Designing a minibinder for a Parcubacteria response regulatory domain

A surface that mixes exposed hydrocarbon with charged and polar groups poses a double problem: a binder must cover the oily parts while compensating any polar group it takes out of water. The site considered here, on a response regulatory domain-containing protein from the Parcubacteria group, spreads such a mixture across helices and loops.

Target sequence: MSRMLFSCKGCPMRTSVPRIPVIFVSGRDDIGNPSAVREQIQTATPSAVAVVKPVSQLVKFCEEAIVPDLVVFTNLNNEGVETIPIIMRLRELGIQVVVMVSSLTEKAARSIGGVHTIRKPAPWRSLIETVIRALPATA

Starting binder, 81 residues: PRSAVEALLRRNPAFRRRAEAIKRIRIRSAFEELEEADREGDPELLRRFLEELKAEGFDTDDSPEMRRIFREARRRLRRRQ

The predicted pose of the binder on its target:
Amino acid sequence: MSRMLFSCKGCPMRTSVPRIPVIFVSGRDDIGNPSAVREQIQTATPSAVAVVKPVSQLVKFCEEAIVPDLVVFTNLNNEGVETIPIIMRLRELGIQVVVMVSSLTEKAARSIGGVHTIRKPAPWRSLIETVIRALPATA
Amino acid sequence: PRSAVEALLRRNPAFRRRAEAIKRIRIRSAFEELEEADREGDPELLRRFLEELKAEGFDTDDSPEMRRIFREARRRLRRRQ
Repeated sequence: MSRMLFSCKGCPMRTSVPRIPVIFVSGRDDIGNPSAVREQIQTATPSAVAVVKPVSQLVKFCEEAIVPDLVVFTNLNNEGVETIPIIMRLRELGIQVVVMVSSLTEKAARSIGGVHTIRKPAPWRSLIETVIRALPATA
Repeated sequence: PRSAVEALLRRNPAFRRRAEAIKRIRIRSAFEELEEADREGDPELLRRFLEELKAEGFDTDDSPEMRRIFREARRRLRRRQ
């Protein structure tokens, strides 16, 4: 499904074009299974587009595709990349964030502020409810 | 910049200081949990804790402190087996 909608040109009254939510899922393939998380999110949110990519591609994705409405990290530590500063910046930019946490990472993630957390292991239902709650309201 | 992450962060030293403070919360949490896992002397509790550290990437973290926590947990497990 296309993530780009045509803008209304020449309309005498401004009309709102529905925006397709974009969900960027990231994490380590060997410990968080971000592909499975993407699949579950996509199935549960058919009106959105969910992608899975390394966190190192986030800026390029924002520049070349679209700024996501939500970023989901399947773990706080992302091989060689500390995600805490990234999350802080995403929140400053108004991008919603969900972090899947353990007892080792929950306090740190909650200390960032404005971040949705879900404790691992989590039932898929709980993850999906958190994601839906984190998505900006559709207009 | 060499990393999109570094480009995202380079302009805000206050973010760096706050990020380091939050990182220390993670380190402290891990040390507290190591002491708790080792409290009873049961090597199975330490083995499970070691698996949790691996699942959170402490064995490969850029931070020497995170990697030291992982190595200390492994050392304690060996001593109790």

At the start, the binder's first two helices lie against a helical face of the target that includes Pro85, Met88 and Ala108. Its second and third helices and the following loop meet the target's loops around Leu104 and Asn77. All structures and binding effects described here are computed predictions, not laboratory measurements. Each candidate carries mutations in the binder and is compared with the reference, the best design so far.

1. The p.Ile25Lys + p.Glu56Phe candidate, modelled with the target, is seemingly a far weaker binder. In the reference, binder Ile25 rests against target Lys107 and Ala108, while binder Glu56 hydrogen-bonds to target Ser102 and forms a salt bridge with target Lys120. The candidate cannot be placed reliably. Putting a lysine beside a lysine could be costly, as could removing the carboxylate, but the effects cannot be separated. The starting design remains the reference.

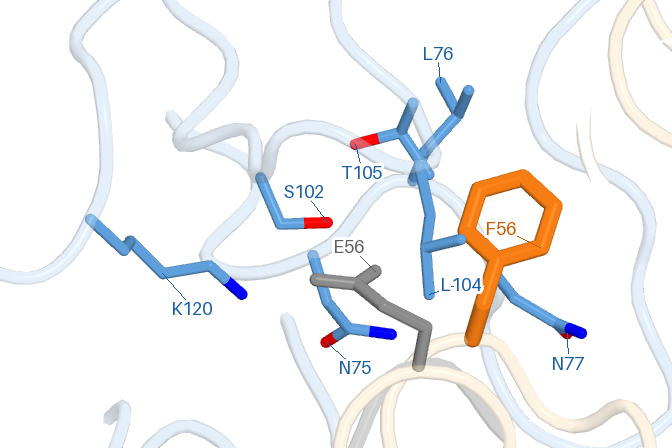
The p.Glu56Phe mutation, overlaid on the reference pose near target Ser102, Leu104 and Lys120, with the old side chain gray, the new one orange and target residues blue. Throughout, dashed lines are the polar contacts of just the one model drawn; some don't hold up in repeat predictions, and the text doesn't count them.

2. For p.Arg18Ile, the short version is that predicted binding is much worse. Binder Arg18 lies against target Met88 and hydrogen-bonds to the backbone of target Ser111 and Ile112; with isoleucine, no dependable arrangement emerges. A short, branched hydrocarbon probably fails because it has neither the reach nor a hydrogen-bond donor. Arg18 stays.

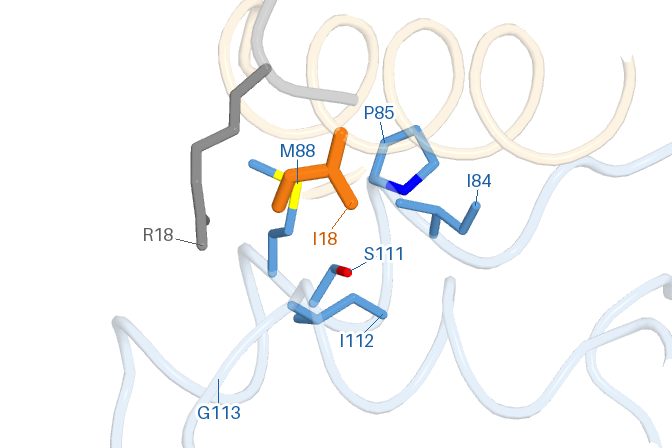
The p.Arg18Ile mutation, overlaid on the reference pose near target Met88, Ser111 and Ile112.

3. Once p.Phe15His is made, the binder is expected to grip about as tightly as the reference. Histidine keeps phenylalanine's packing against target Met88 and Arg89 but loses target Glu92, and new contacts appear elsewhere, including binder Val5 with target Glu63. A compact, flat ring may be enough here, or the gains may offset a loss. The mutation is not kept.

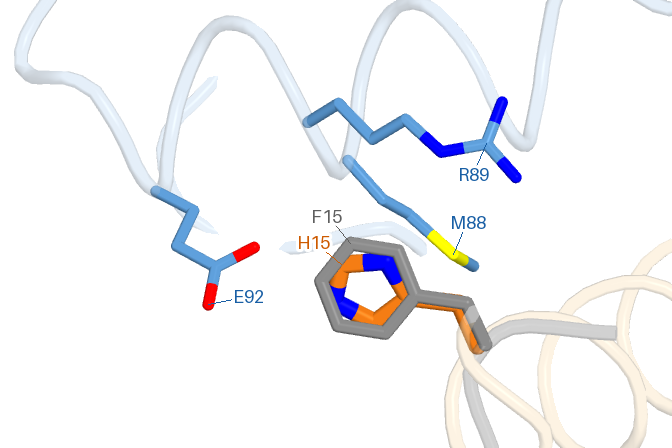
The p.Phe15His mutation beside target Met88, Arg89 and Glu92.

4. Assessed for binding, the p.Asp62Pro candidate is predicted to hold the target more strongly than the reference. Asp62, in a binder loop, only grazes target Gly80 and Val81, whereas proline settles against target Asn78. Proline's ring restricts the backbone, so it plausibly holds this loop in a shape that suits the target loop opposite. This candidate becomes the reference.

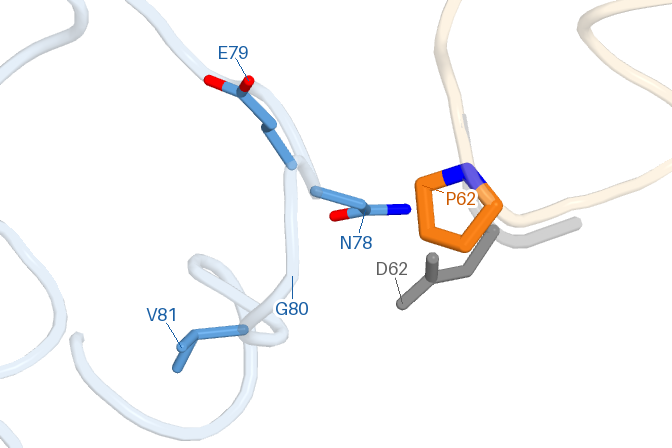
The p.Asp62Pro mutation beside target Asn78, Glu79, Gly80 and Val81.

5. In the modelled complex, p.Val5Ile + p.Leu8Arg appears to give a stronger binder. In the binder's first helix, Ile5 keeps valine's contacts with target Pro85 and Ile86 and also reaches target Arg89. Binder Leu8 hardly meets Arg89, but Arg8 lies against it and forms a salt bridge with target Glu92. The added packing and ion pair may outweigh repulsion between the arginines, although neither mutation is tested alone. Both are carried forward.

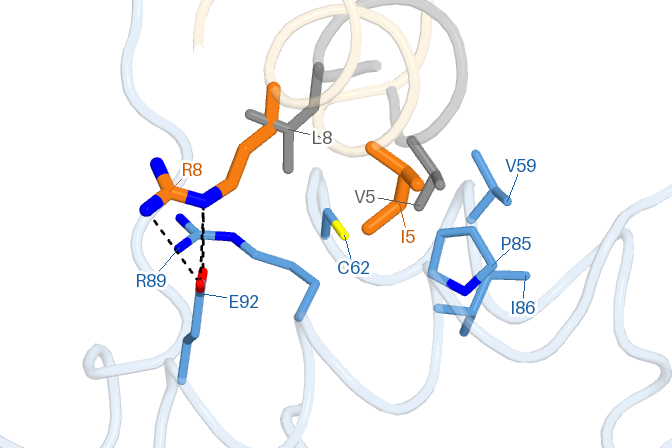
The p.Val5Ile + p.Leu8Arg mutations beside target Pro85, Ile86, Arg89 and Glu92.

6. In brief, p.Pro62Leu is predicted to make binding far worse. In the current reference, binder Pro62 fits along the target loop from Asn78 to Glu82, while the leucine candidate has no trustworthy placement. Since leucine is also nonpolar, the result suggests that proline's shape and backbone restraint matter more than hydrophobicity. Pro62 is retained.

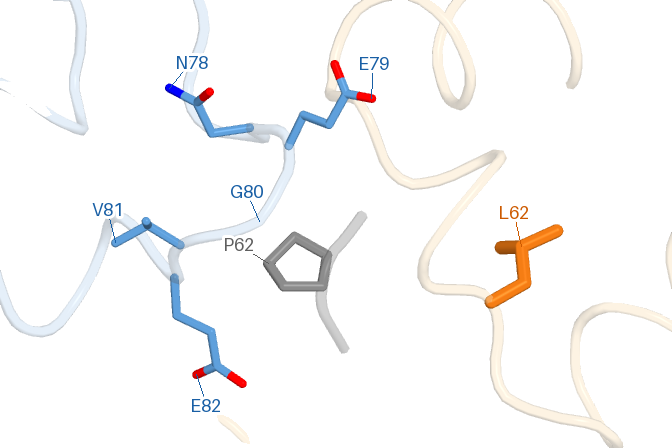
The p.Pro62Leu mutation, overlaid on the reference pose along target Asn78 to Glu82.

7. With p.Arg18Lys in place, the computed grip is about as tight as the reference's. Lysine preserves the contact with target Met88 and the hydrogen bond to the backbone of target Ile112, and also packs against Ile112. A few contacts lapse elsewhere. Taken with the isoleucine result, this suggests that the position needs a long, flexible chain ending in a positively charged donor. The reference is unchanged.

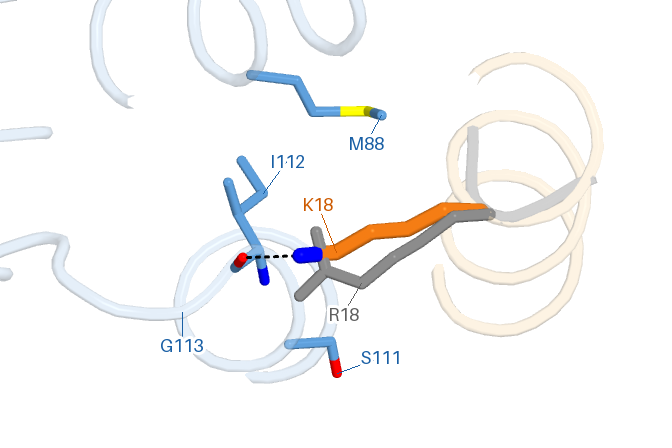
The p.Arg18Lys mutation beside target Met88, Ser111 and Ile112.

8. The p.Phe15Tyr + p.Glu32Ala candidate is predicted to bind far less strongly than the reference. In the binder's second helix, Tyr15 still meets target Met88, Arg89 and Glu92 but no longer Pro85, and Ala32 gives up glutamate's marginal contact with target Lys107. Binder Ile22 and Ile25 also lose some packing. The added hydroxyl may fit poorly, or the lost charge may matter, but the contacts do not clearly explain so large a drop. Neither mutation is kept.

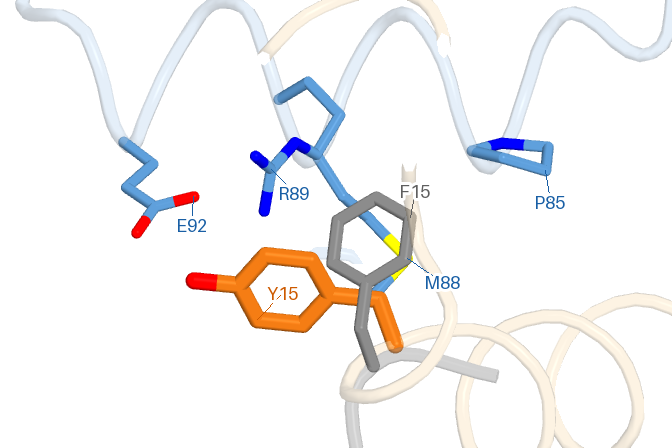
The p.Phe15Tyr mutation beside target Pro85, Met88, Arg89 and Glu92.

9. Modelled against the target, the p.Ser63Tyr candidate seems a weaker binder. Serine and tyrosine alike only brush target Glu82 from this loop position. Elsewhere, binder Lys23 loses its salt bridge with Glu82, and binder Phe58 parts from target Asn77. The bulky ring may disturb its surroundings without adding useful contact, and Ser63 stays.

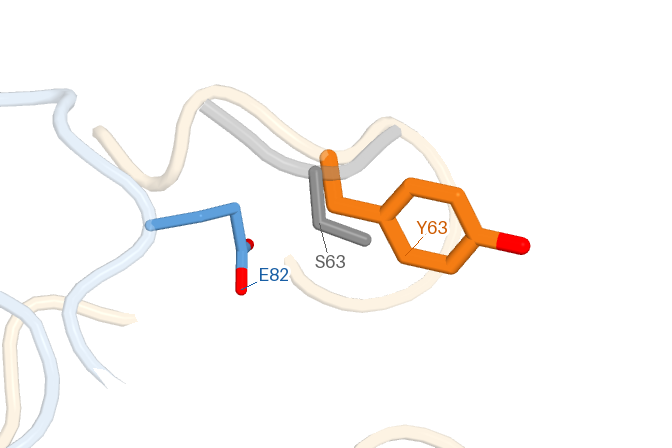
The p.Ser63Tyr mutation beside target Glu82.

10. The prediction for p.Ala19Trp + p.Pro62Asn comes down to much worse binding. In the reference, binder Ala19 sits against target Met88 and binder Pro62 lines the target loop; the candidate finds no convincing docked position. Tryptophan may be too large for alanine's space, and asparagine lacks proline's restraint, so either could be responsible. Both are discarded.

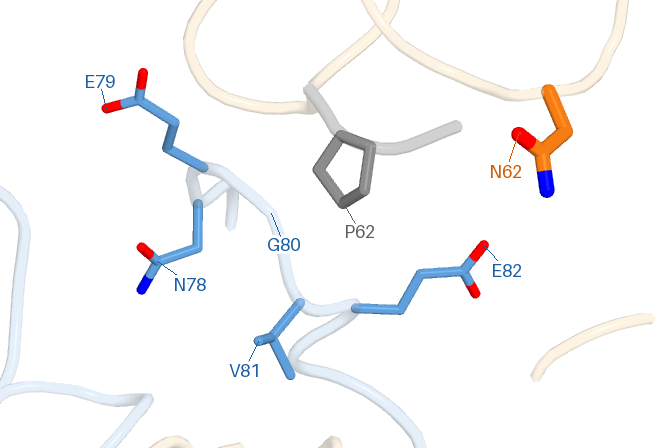
The p.Pro62Asn mutation, overlaid on the reference pose along target Asn78 to Glu82.

11. After p.Ala30Trp + p.Met66Asn, the binder is expected to hold the target more loosely. Binder Ala30 scarcely reaches target Leu104, whereas Trp30 packs against it and hydrogen-bonds to its backbone. In the binder's fourth helix, Asn66 loses methionine's faint contact with target Asn77. Binder Ile22 and Ile25 also lose target Met88 and Ala108, respectively, so new contacts may come at the expense of existing ones. The reference stands.

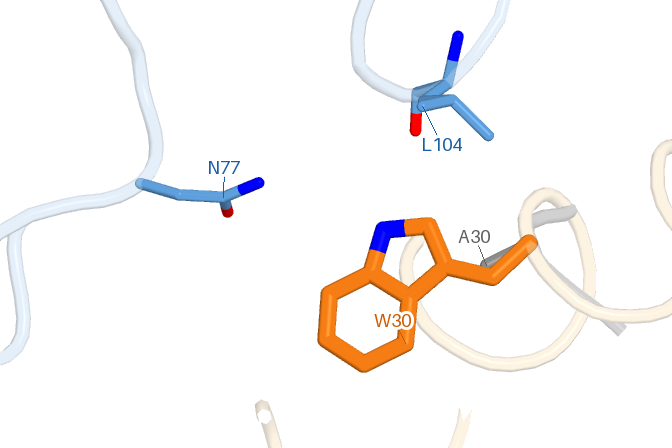
The p.Ala30Trp mutation beside target Asn77 and Leu104.

12. When binding is computed for p.Arg26Glu + p.Phe58Met, it is stronger than the reference's. Binder Glu26 keeps arginine's hydrogen bond to target Asn77 and its contact with target Ala108, while giving up target Leu76 and Ile84. Binder Met58, like phenylalanine, touches target Asn77 and Leu104. Binder Ala19, Lys23 and Thr60 gain packing against target Pro85, Ile84 and Glu79, respectively, though other contacts disappear. The pair may let the binder seat itself better, but neither mutation can take the credit alone. This candidate becomes the reference.

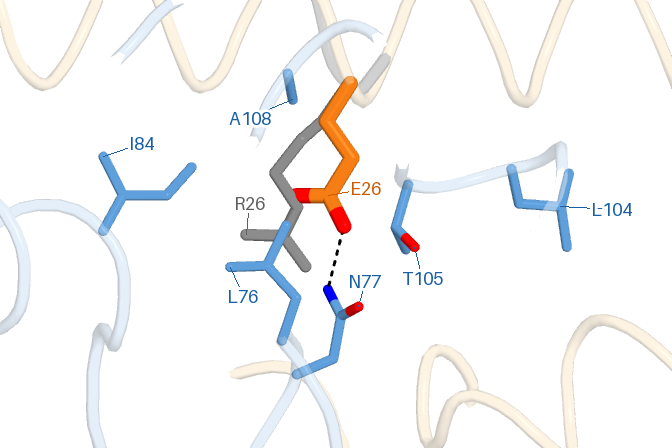
The p.Arg26Glu mutation beside target Leu76, Asn77, Ile84 and Ala108.

13. For p.Glu26Asp + p.Glu33Gln, the predicted result is poorer binding. Binder Asp26 keeps glutamate's contacts with target Asn77 and Ala108, and binder Gln33 still hydrogen-bonds to target Ser103 and touches target Leu104. Farther away, binder Phe15 loses target Arg89. Shorter reach at 26 or lost charge at 33 may matter, but such similar contacts leave the cause unclear. Both glutamates stay.

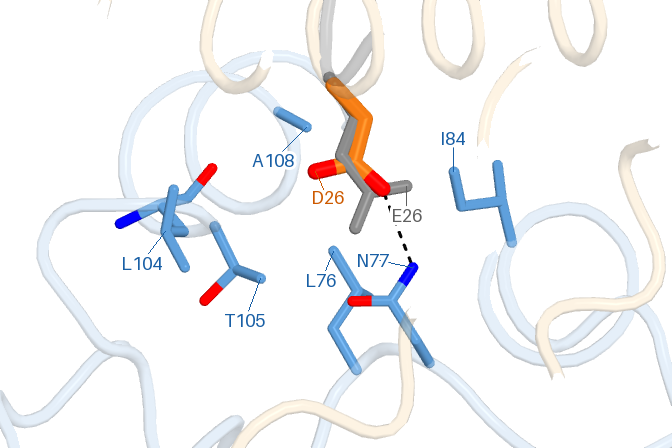
The p.Glu26Asp mutation beside target Asn77, Leu104 and Ala108.

14. Once p.Ile25Asp + p.Glu26Val is introduced, the modelled grip is far looser. Binder Asp25 loses isoleucine's packing against target Lys107 and Ala108. Binder Val26 only skims the surface, and its side chain cannot hydrogen-bond to target Asn77. The pair probably reverses the pattern this patch favors, putting charge where hydrocarbon packs and hydrocarbon where a polar group bonds. Neither is adopted.

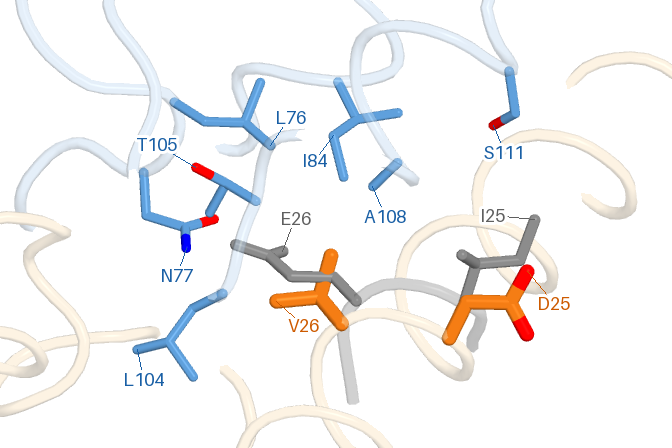
The p.Ile25Asp + p.Glu26Val mutations beside target Asn77, Ile84, Leu104 and Ala108.

15. The p.Phe15Leu + p.Leu53Ala candidate looks a weaker binder when modelled. Binder Leu15 retains target Met88 but loses Pro85, Arg89 and Glu92. In the binder's third helix, Ala53 hardly reaches target Leu104, which leucine covers, and the hydrogen bond from binder Glu33 to target Ser103 also goes. Reduced nonpolar coverage at either site is a plausible cause, and the reference is retained.

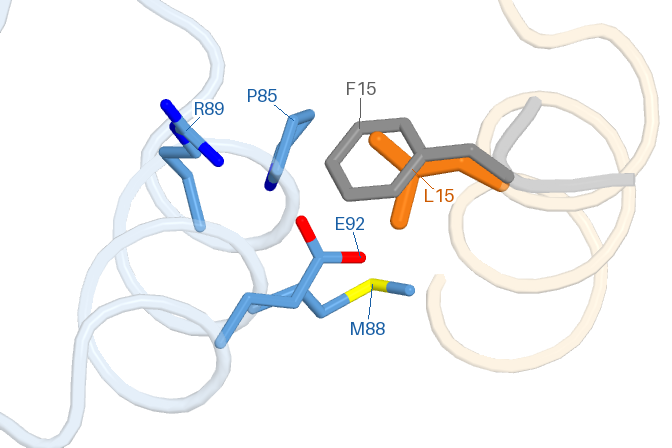
The p.Phe15Leu mutation beside target Pro85, Met88, Arg89 and Glu92.

16. Assessed against the reference, p.Ile5Val + p.Arg8Tyr is predicted to bind about as strongly. Binder Val5 keeps target Val59 and gains Phe6, but leaves Pro85, Ile86 and Arg89. Binder Tyr8 replaces the salt bridge with hydrogen bonds to target Arg89 and Glu92, touches target Phe6 and removes the pairing of like charges. Gains and losses may cancel, and the mutations are not kept.

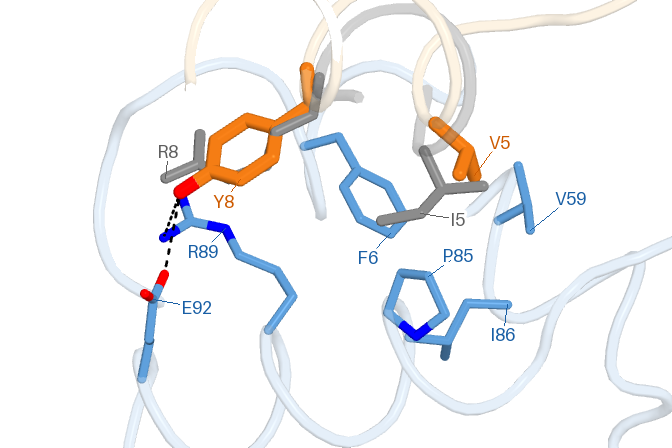
The p.Ile5Val + p.Arg8Tyr mutations beside target Phe6, Val59, Arg89 and Glu92.

The best design overall is candidate 12, which carries p.Val5Ile + p.Leu8Arg + p.Arg26Glu + p.Phe58Met + p.Asp62Pro and is predicted to bind far better than the starting design.

Final sequence: PRSAIEARLRRNPAFRRRAEAIKRIEIRSAFEELEEADREGDPELLRRFLEELKAEGMDTDPSPEMRRIFREARRRLRRRQ

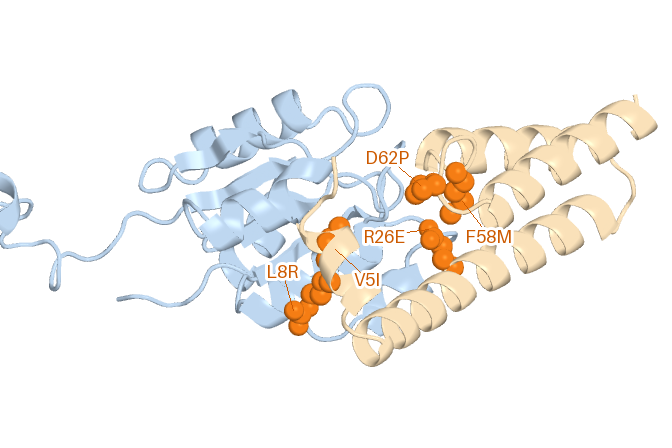
The whole final complex, with the target pale blue, the binder pale orange and the side chains that differ from the start as orange spheres.

On the target's helical face, the predictions favor nonpolar coverage by binder Ile5, Phe15, Ala19, Ile22 and Ile25. Position 15 appears to suit a compact aromatic ring, either phenylalanine or histidine. Position 18 favors arginine or lysine, which can reach the backbone of target Ile112. At binder positions 5 and 8, isoleucine with arginine and valine with tyrosine fare alike, each pair offering target Glu92 a polar partner.

Along the target's loops, the favored design places binder Leu53 and Met58 against target Leu104. Binder Glu26, Glu33 and Glu56 supply hydrogen bonds to target Asn77, Ser103 and Ser102, respectively, and proline at binder position 62 is the one gain traced to a single mutation.

The predictions argue directly against isoleucine at 18, leucine at 62 and tyrosine at 63. With less certainty, because the mutations come in pairs, they also discourage charge at 25, tryptophan at 19 or 30, tyrosine or leucine at 15, a smaller side chain at 53, and replacement of the binder's interface glutamates.